The target is an antibiotic biosynthesis monooxygenase from Eubacteriales, and the binder is a 69-residue miniprotein. Every structure here is a computed model, and whether a mutation helps or hurts binding is likewise a computational prediction that no experiment has confirmed.

Target sequence: MSLGINVTYRTKPGQRQAFLDGLSAAGVRQAVLAEAGCLQYDYYLSAGDPEEVLLVEQWESPEAQKIHLTQPHMDMVKQLKARFVEQTTLVSYEL

Starting binder, the first baseline: MRITYEEQIEFFQIILRAYAEGKSDSRTKRIDGVTVEVVTDNDGSDSSSAYEQIKRQYRQLLDRRPVKL

Co-folded model of the target and the binder:
């Protein structure tokens, strides 16, 4: 059973690029793509809202995604969220 | 079993229809055998409905612009 997750990050006003720059500098996407069971981990801008970032994830299994949450690079994501992000919303679906 | 962008769009349409017809704003719902869950953290006082959160993401999927990370 695969798992899809779409994450909306709502950043603080004017901080979207700083959030993205932090993720890039920490190499988060590359580290996540190297994890076992990661099928997709892509960031997109929200065209209609300058404070929103969309992350589209797909995992081979919920178990792979649970292991993902424990990885050291996810600590960097937590730090970046604390600094730049006001709200995070996840919509997940198991196929 | 990676799904395509077009499949995600179609799936979100099915999800949104189920939420609109079902009147329930449950954060966890089974739709045609698929479990859907909505989770929001750090949302101060605003508790936008699951339907509104899913609708927002559908709009983001439609209007997405790739980022080079």

## Gln60 and Arg64

What happens when Q60D/R64Y puts an acid near the end of the binder's second helix and an aromatic ring in the loop after it?

Prediction: the mutant is expected to reduce affinity greatly, so the baseline stays. In the baseline, binder Gln60 hydrogen-bonds to target Thr8 and Glu52, while binder Arg64 hydrogen-bonds to target Tyr44 and lies against it. The mutant cannot be placed reliably, so its new contacts can't be read. One likely problem is charge: Asp60 would bring a negative group towards Glu52, which is also negative. The two mutations are not separated.

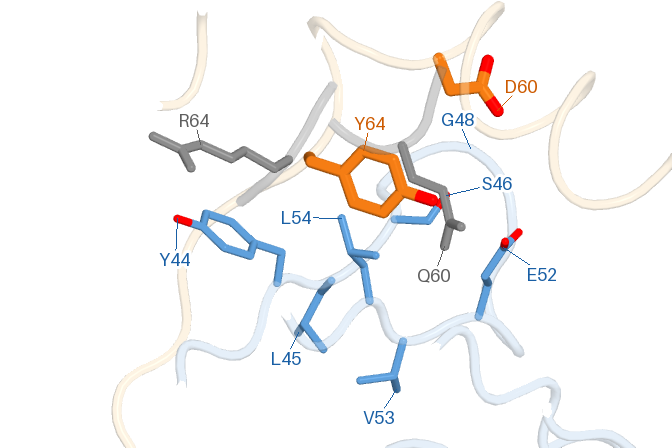
Q60D and R64Y, with the old side chains in gray, the new ones in orange and target residues including Tyr44, Ser46, Glu52 and Leu54 in blue. Dashes in these pictures mark polar contacts in a single prediction; some don't hold up in repeat predictions, and the text doesn't count them.

## Met1 and Leu69

Do the two ends of the binder tolerate more polar side chains, as in M1Q/L69H?

Prediction: almost no change in affinity is expected, and the baseline is kept. Met1 makes only slight contact with target Ser2, Leu39 and Gln58, and Gln1 does much the same. Leu69 changes more. It rests on target Leu20 and Tyr43, and its backbone hydrogen-bonds to Gln30; His69 loses all of this for a light touch on Ser24 and Arg29. The contacts alone don't explain why so much loss costs so little.

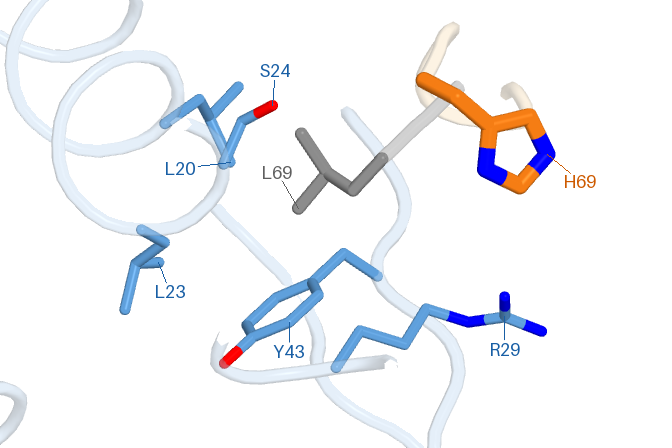
L69H beside target residues Leu20, Leu23, Ser24, Arg29 and Tyr43.

## Leu61 and Leu69

Can L61I/L69F, which keeps both positions nonpolar but changes their shape, improve the fit?

Prediction: the mutant is expected to reduce affinity, and the baseline remains. Leu61, on the second helix, packs against target Leu54; Ile61 only grazes Leu54 and Asn6. At the binder's tail, Phe69 keeps Tyr43 and reaches Leu23, Ser24 and Arg29, but gives up Leu20 and the backbone bond to Gln30. Arg64 also loses its hydrogen bond to target Tyr44. The weaker contact at Leu54 may contribute, though the pair leaves the cause open.

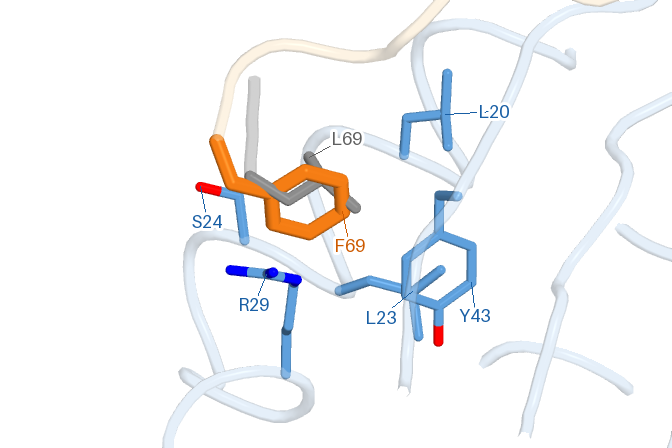
L69F beside target residues Leu20, Leu23, Ser24, Arg29 and Tyr43.

## Thr35 and Gln60

What does T35K/Q60T do, with a positive charge on the second strand and a smaller side chain on the second helix?

Prediction: the mutant is expected to enhance affinity, and it becomes the new baseline. Lys35 keeps the backbone-to-backbone hydrogen bond that Thr35 makes with target Glu94. Thr60 gives up Gln60's hydrogen bonds to Thr8 and Glu52 and instead packs against Tyr44, Ser46 and Leu54. A compact side chain with a methyl group plausibly suits that patch better. Still, the gain belongs to the pair, and Arg64 loses its hydrogen bond to Tyr44 along the way.

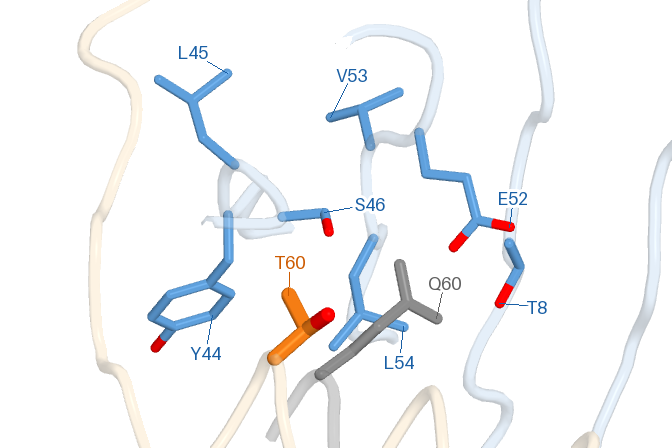
Q60T beside target residues Thr8, Tyr44, Ser46, Glu52 and Leu54.

## Met1 and Val67

Does M1Y/V67I, a ring at the start of the chain and one extra carbon near its end, alter binding?

Prediction: affinity is expected to stay about level, so the baseline carries on. Tyr1 retains the backbone hydrogen bond to target Ser2. Ile67 retains everything Val67 has: packing on Leu20, Tyr43, Tyr44 and Leu45, plus a backbone pairing with Tyr43. Val and Ile are both nonpolar and similar in shape, which probably explains the easy exchange. Small shifts elsewhere, such as Leu61 losing Tyr44, don't register in the outcome.

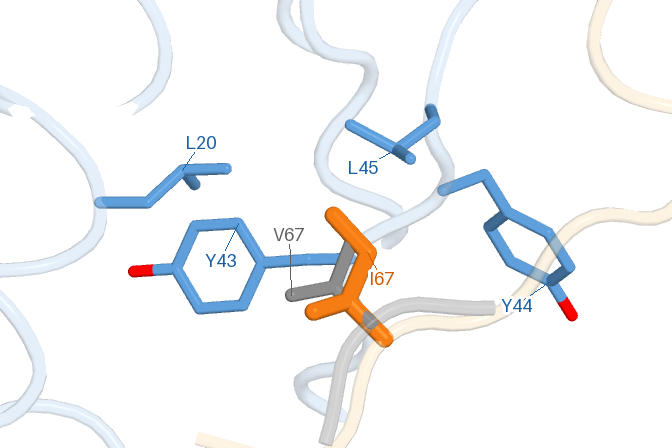
V67I beside target residues Leu20, Tyr43, Tyr44 and Leu45.

## Gln8 and Val36

How does the binder respond to Q8Y/V36N, a larger side chain on the first helix and a polar one on the second strand?

Prediction: the effect is strongly negative, and the baseline is unchanged. Gln8 hydrogen-bonds to target Gln40, while Val36 only lightly touches Val91, Ser92 and Tyr93. No trustworthy placement emerges for the mutant, so its contacts can't be compared. Tyr is much bulkier than Gln and may not fit the space at position 8, but V36N could equally share the blame.

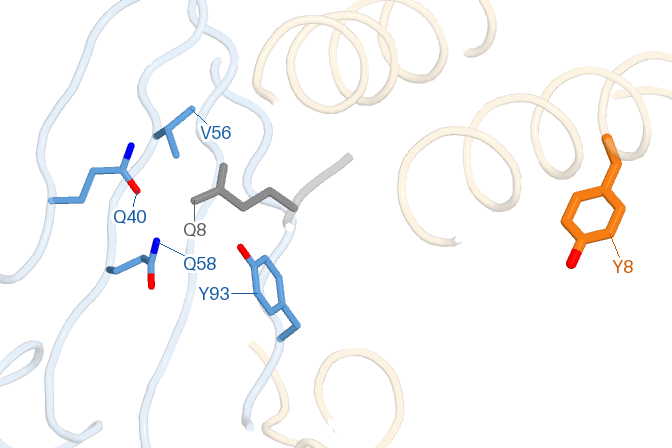
Q8Y laid onto the baseline's pose, near target residues Gln40, Val56, Gln58 and Tyr93.

## Arg2 and Gln57

Can R2N/Q57Y replace two side chains that both hydrogen-bond to the target?

Prediction: a large loss of affinity is expected, and the baseline holds. Arg2, in the opening loop, hydrogen-bonds to the backbone of target Leu39 and packs on Leu39 and Gln40. Gln57, on the second helix, bonds to Thr8 and the backbone of Asn6 while lying against Asn6, Leu54 and Val91. The mutant's pose is too uncertain to show what replaces these contacts. Tyr57 is perhaps too bulky for a site with so many close neighbors, but the mutations are not tested apart.

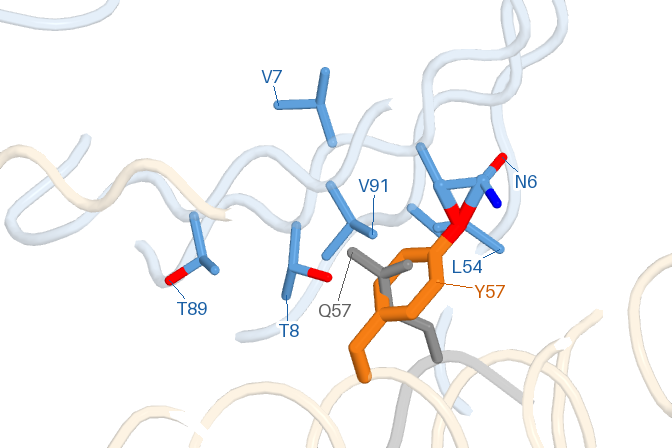
Q57Y beside target residues Asn6, Thr8, Leu54, Thr89 and Val91.

## Phe11 and Asp46

Does F11Y/D46E, which preserves a ring on the first helix and a negative charge in a loop, preserve binding too?

Prediction: yes, affinity is expected to be nearly the same, and the baseline is retained. Phe11 lies against target Tyr93; Tyr11 does so as well and adds Leu95. Asp46 packs on Gln87, whereas Glu46 has only faint contact with Gln87 and Arg10. Both swaps are chemically conservative, which likely accounts for the small effect.

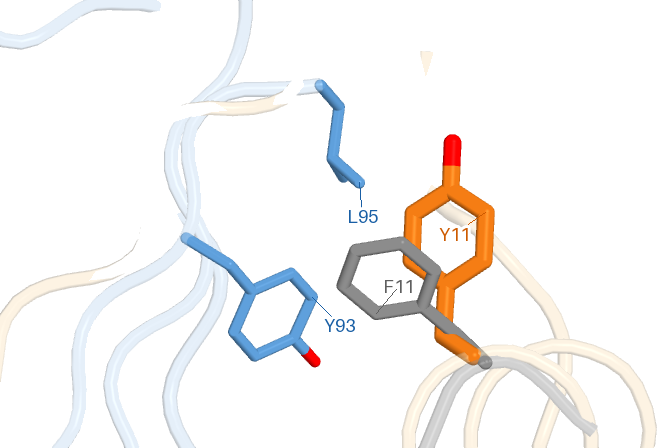
F11Y beside target residues Tyr93 and Leu95.

## Arg2 and Arg65

What if R2W/R65Y trades two loop arginines for aromatic residues?

Prediction: the mutant is expected to reduce affinity severely, leaving the baseline in place. That is hard to see in the contacts. Trp2 still packs on target Leu39, exchanging Gln40 for Gln58, though Arg2's hydrogen bond to the Leu39 backbone goes. Tyr65 keeps the backbone pairing with Leu45 and the packing on Ala47, and adds packing on Leu45. Elsewhere Thr60 loses Tyr44 and Gln57 loses Leu54, but these modest shifts don't clearly explain so large a drop.

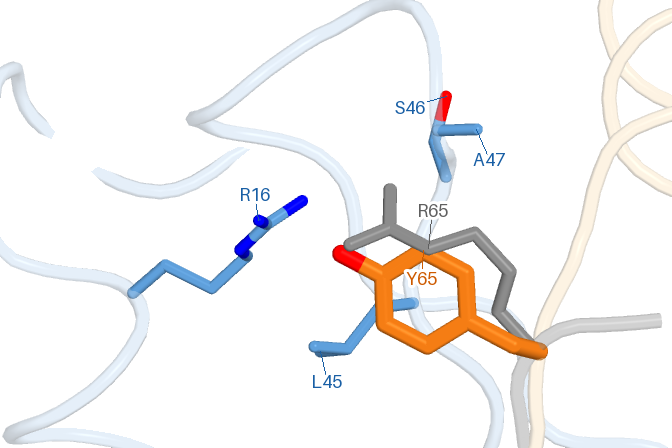
R65Y beside target residues Arg16, Leu45, Ser46 and Ala47.

## Asp43 and Arg64

Can D43V/R64W swap two charged loop residues for nonpolar ones?

Prediction: the predicted effect is negative and large, so the baseline survives. Both original side chains make only light contact, Asp43 with target Gln87 and Arg64 with Tyr44. The mutant's pose can't be trusted, so there is no reliable view of Val43 or Trp64. Losing two charges in loops may expose nonpolar surface to water, but this remains a guess, and neither mutation is isolated.

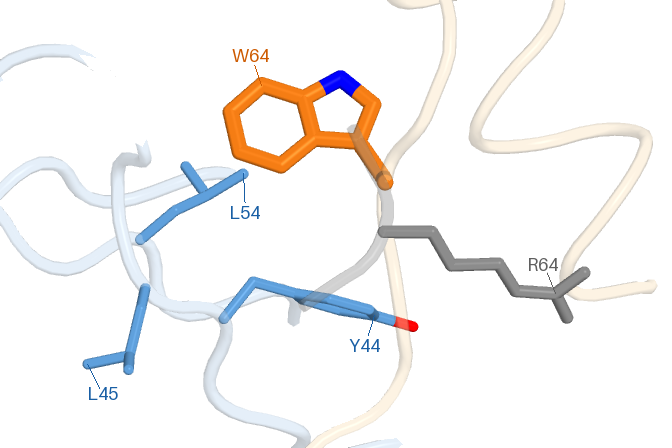
R64W laid onto the baseline's pose, near target residues Tyr44, Leu45 and Leu54.

## Arg2 and Ile3

How does R2F/I3L, a pair of nonpolar side chains in the opening loop, compare with the baseline?

Prediction: the mutant is expected to enhance affinity and takes over as the baseline. Phe2 loses Arg2's hydrogen bond to the Leu39 backbone and its packing on Gln40, but stays on target Leu39 and gains Gln58. Leu3 keeps the backbone hydrogen bond to Gln58 and the contact with Leu95, and adds Tyr93. Nonpolar side chains plausibly suit the surface around Leu39, Tyr93 and Leu95, although the pair shares the credit.

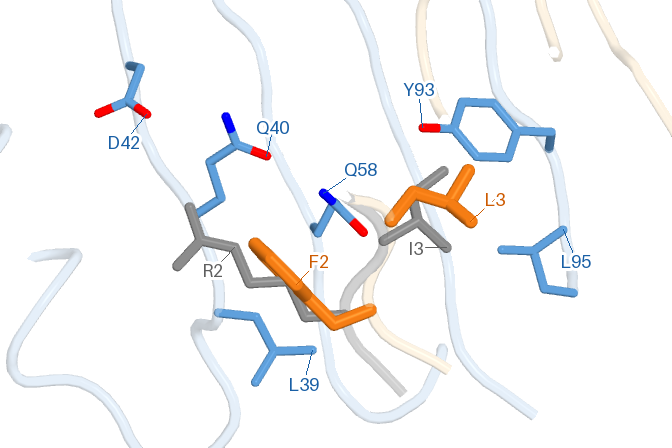
R2F and I3L beside target residues Leu39, Gln40, Gln58, Tyr93 and Leu95.

## Phe11 and Arg65

Do larger rings help, as in F11W/R65W?

Prediction: affinity is expected to fall sharply, and the baseline stays. Trp11 still packs on target Tyr93. Trp65 still pairs with Leu45 through its backbone, but moves its side chain from Ala47 to Leu45. Phe12 gains Val91 and Tyr93, while Phe2 loses Leu39 and Thr60 loses Tyr44. Extra bulk may be forcing neighbors out of place, though the model can't say which tryptophan matters more.

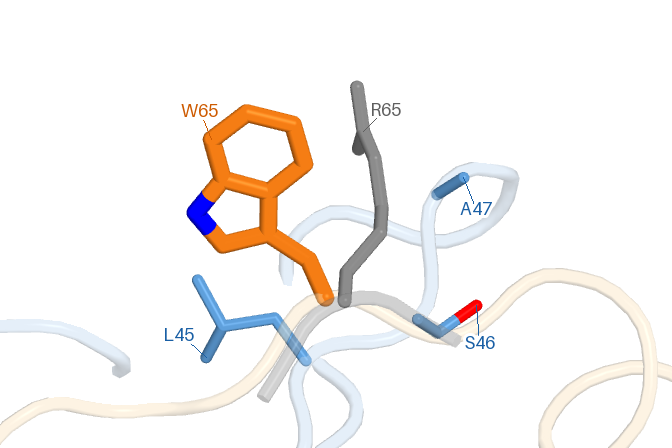
R65W beside target residues Leu45, Ser46 and Ala47.

## Arg64 and Arg65

Are the charges of this arginine pair needed, or will the uncharged R64I/R65Q do?

Prediction: the mutant is expected to reduce affinity by a wide margin, and the baseline is not replaced. Locally, little looks wrong. Ile64 packs on target Tyr44 and Leu54, where Arg64 barely reached Tyr44, and Gln65 retains both the backbone pairing with Leu45 and the contact with Ala47. The visible losses are in the opening loop, where Phe2 leaves Leu39 and Leu3 loses its backbone bond to Gln58. Why they accompany these mutations is unclear.

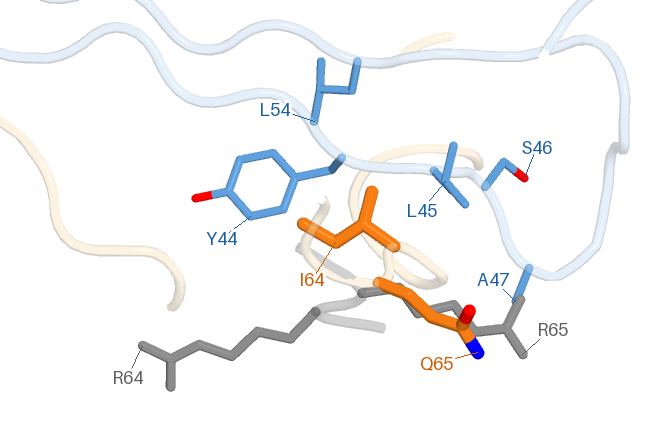
R64I and R65Q beside target residues Tyr44, Leu45, Ala47 and Leu54.

## Leu3 and Val67

What does L3R/V67F do to two nonpolar contacts at opposite ends of the chain?

Prediction: affinity is expected to drop, so the baseline continues. Leu3 packs on target Tyr93 and Leu95 and bonds to Gln58 through its backbone; Arg3 has no lasting contact. Phe67 keeps its backbone pairing with Tyr43 and its packing on Leu20 and Leu45, but not the side-chain contact with Tyr43 and Tyr44. A charged side chain is probably a poor match for Leu95, and the larger ring may add its own cost.

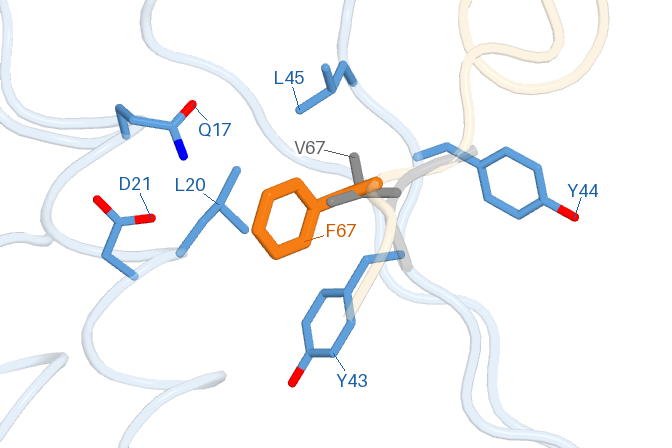
V67F beside target residues Leu20, Tyr43, Tyr44 and Leu45.

## Phe12 and Gln57

Can F12L/Q57T make do with smaller side chains on the two helices?

Prediction: affinity is expected to remain about equal, and the baseline is kept. Phe12 packs on target Asn6, which Leu12 touches only lightly. Thr57 still packs on Asn6 and Leu54, but loses Val91 and the hydrogen bonds to Thr8 and the Asn6 backbone. That looks costly on paper, yet the prediction hardly moves, and the contacts don't say why.

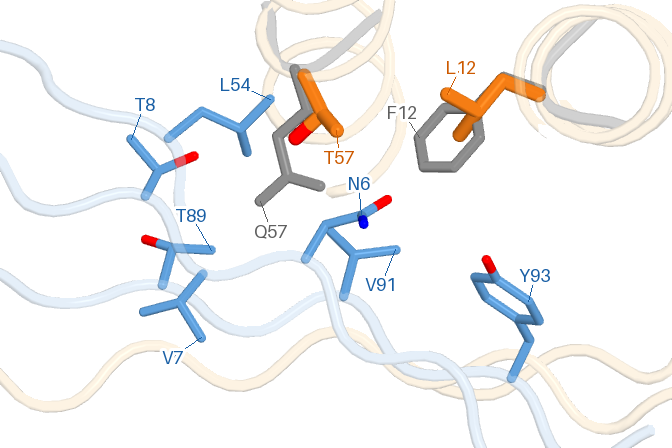
F12L and Q57T beside target residues Asn6, Thr8, Leu54, Val91 and Tyr93.

## Asp41 and Arg65

How much depends on the charges removed or weakened by D41S/R65H?

Prediction: very little, since affinity is expected to be roughly unchanged; the baseline remains. Ser41 keeps both kinds of hydrogen bond that Asp41 makes to the backbone of target Thr88, one from its own backbone and one from its side chain. His65 keeps the backbone pairing with Leu45 but no longer packs on Ala47. The surviving hydrogen bonds may be what holds the binding level.

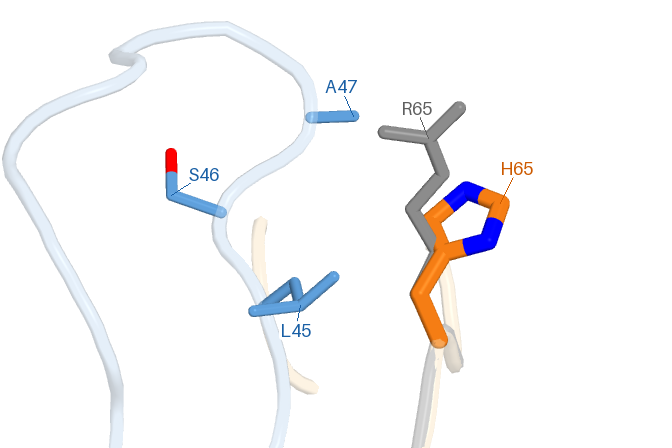
R65H beside target residues Leu45, Ser46 and Ala47.

## Phe11 and Glu37

Does trimming two side chains with F11V/E37D matter?

Prediction: the predicted effect is negative, and the baseline stands. Asp37 keeps the backbone pairing with target Ser92, and Val11 still touches Tyr93. Asp41 even gains a salt bridge with Lys81. A likely weakness is that Val is smaller than Phe and has no ring, so it should cover less of Tyr93, but E37D may also contribute.

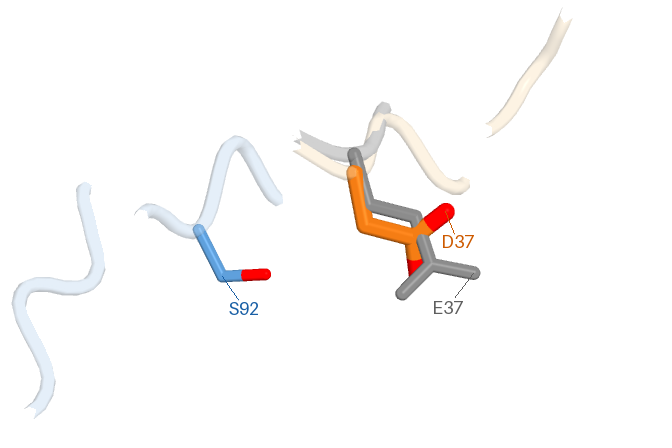
E37D beside target residue Ser92.

## Gln8 and Val67

What comes of Q8Y/V67F, which places larger rings on the first helix and near the tail?

Prediction: a steep loss of affinity is expected, and the baseline is unchanged. Yet Tyr8 looks well connected: it trades the hydrogen bond to target Gln40 for bonds to Asn6 and Tyr93, and packs on Asn6, Val56 and Tyr93. Phe67 loses its packing on Tyr43 and Tyr44, and Leu3 loses Tyr93. More contacts at position 8 evidently don't ensure a better prediction; the strain of fitting added bulk is one possible reason.

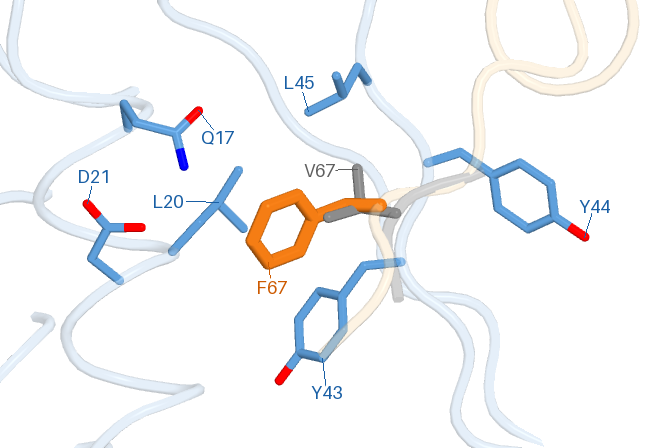
V67F beside target residues Leu20, Tyr43, Tyr44 and Leu45.

## Gln8 and Gln53

What if Q8I/Q53L replaces two polar helix residues with nonpolar ones?

Prediction: the mutant is expected to enhance affinity and becomes the baseline. Ile8 gives up the hydrogen bond to target Gln40 for light contact with several residues, including Val56 and Tyr93. Leu53 packs on Thr89 as Gln53 does. Around them, Phe12 and Val34 gain Tyr93 and Tyr5 gains Tyr44, while Leu3 loses Tyr93 and Leu61 loses Tyr44. Nonpolar side chains plausibly suit these sites better, but the two mutations share the result.

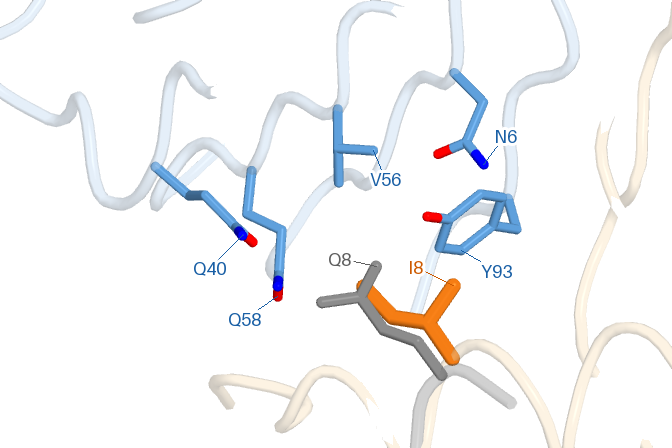
Q8I beside target residues Asn6, Gln40, Val56, Gln58 and Tyr93.

## The best design

The last baseline is the best design overall, with a predicted affinity far better than the starting binder's. It carries R2F, I3L, Q8I, T35K, Q53L and Q60T.

Best design: MFLTYEEIIEFFQIILRAYAEGKSDSRTKRIDGVKVEVVTDNDGSDSSSAYELIKRQYRTLLDRRPVKL

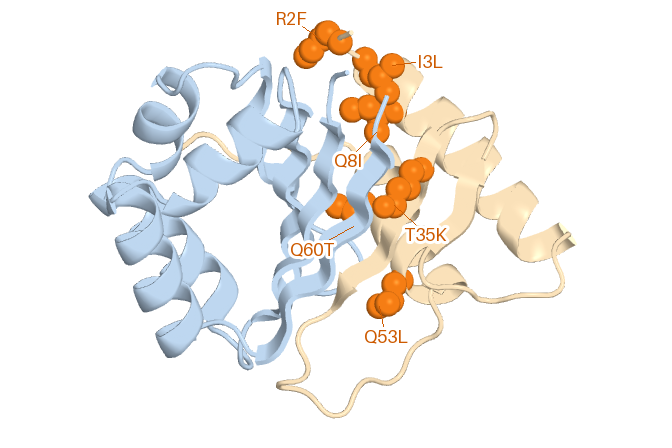
The whole final complex, with the target in pale blue, the binder in pale orange and the side chains that differ from the start as orange spheres.

## What this target wants from a binder

The predictions favor a binder whose second strand and the loop after it pair, backbone to backbone, with target residues Thr88 to Glu94, while its closing loop does the same with Tyr43 and Leu45. This framework appears necessary at most, not sufficient: several mutants keep the pairings examined and are still predicted to bind worse.

In the opening loop, the predictions favor nonpolar side chains: Phe at position 2, near Leu39 and Gln58, and Leu at position 3, near Leu95. Arg at 3 appears only in a weaker mutant. On the first helix, position 8 favors Ile, while both mutants with Tyr there fall far behind. Position 11 wants a ring against Tyr93. Phe and Tyr look equivalent, while Val and Trp occur in weaker mutants.

On the second helix, Leu at 53 and a compact Thr at 60 belong to improved designs, and Asp at 60 is best avoided near Glu52. Position 57 accepts Gln or Thr, but Tyr looks risky. In the closing loop, Val or Ile suits position 67 better than Phe. Arg64 is best left alone, as is Arg65 unless the replacement is His.

Since every mutant carries two mutations, these preferences are leads rather than isolated effects. The broader advice is to match nonpolar patches with nonpolar side chains of modest size, to be wary of added bulk, and not to judge a mutation by its number of contacts.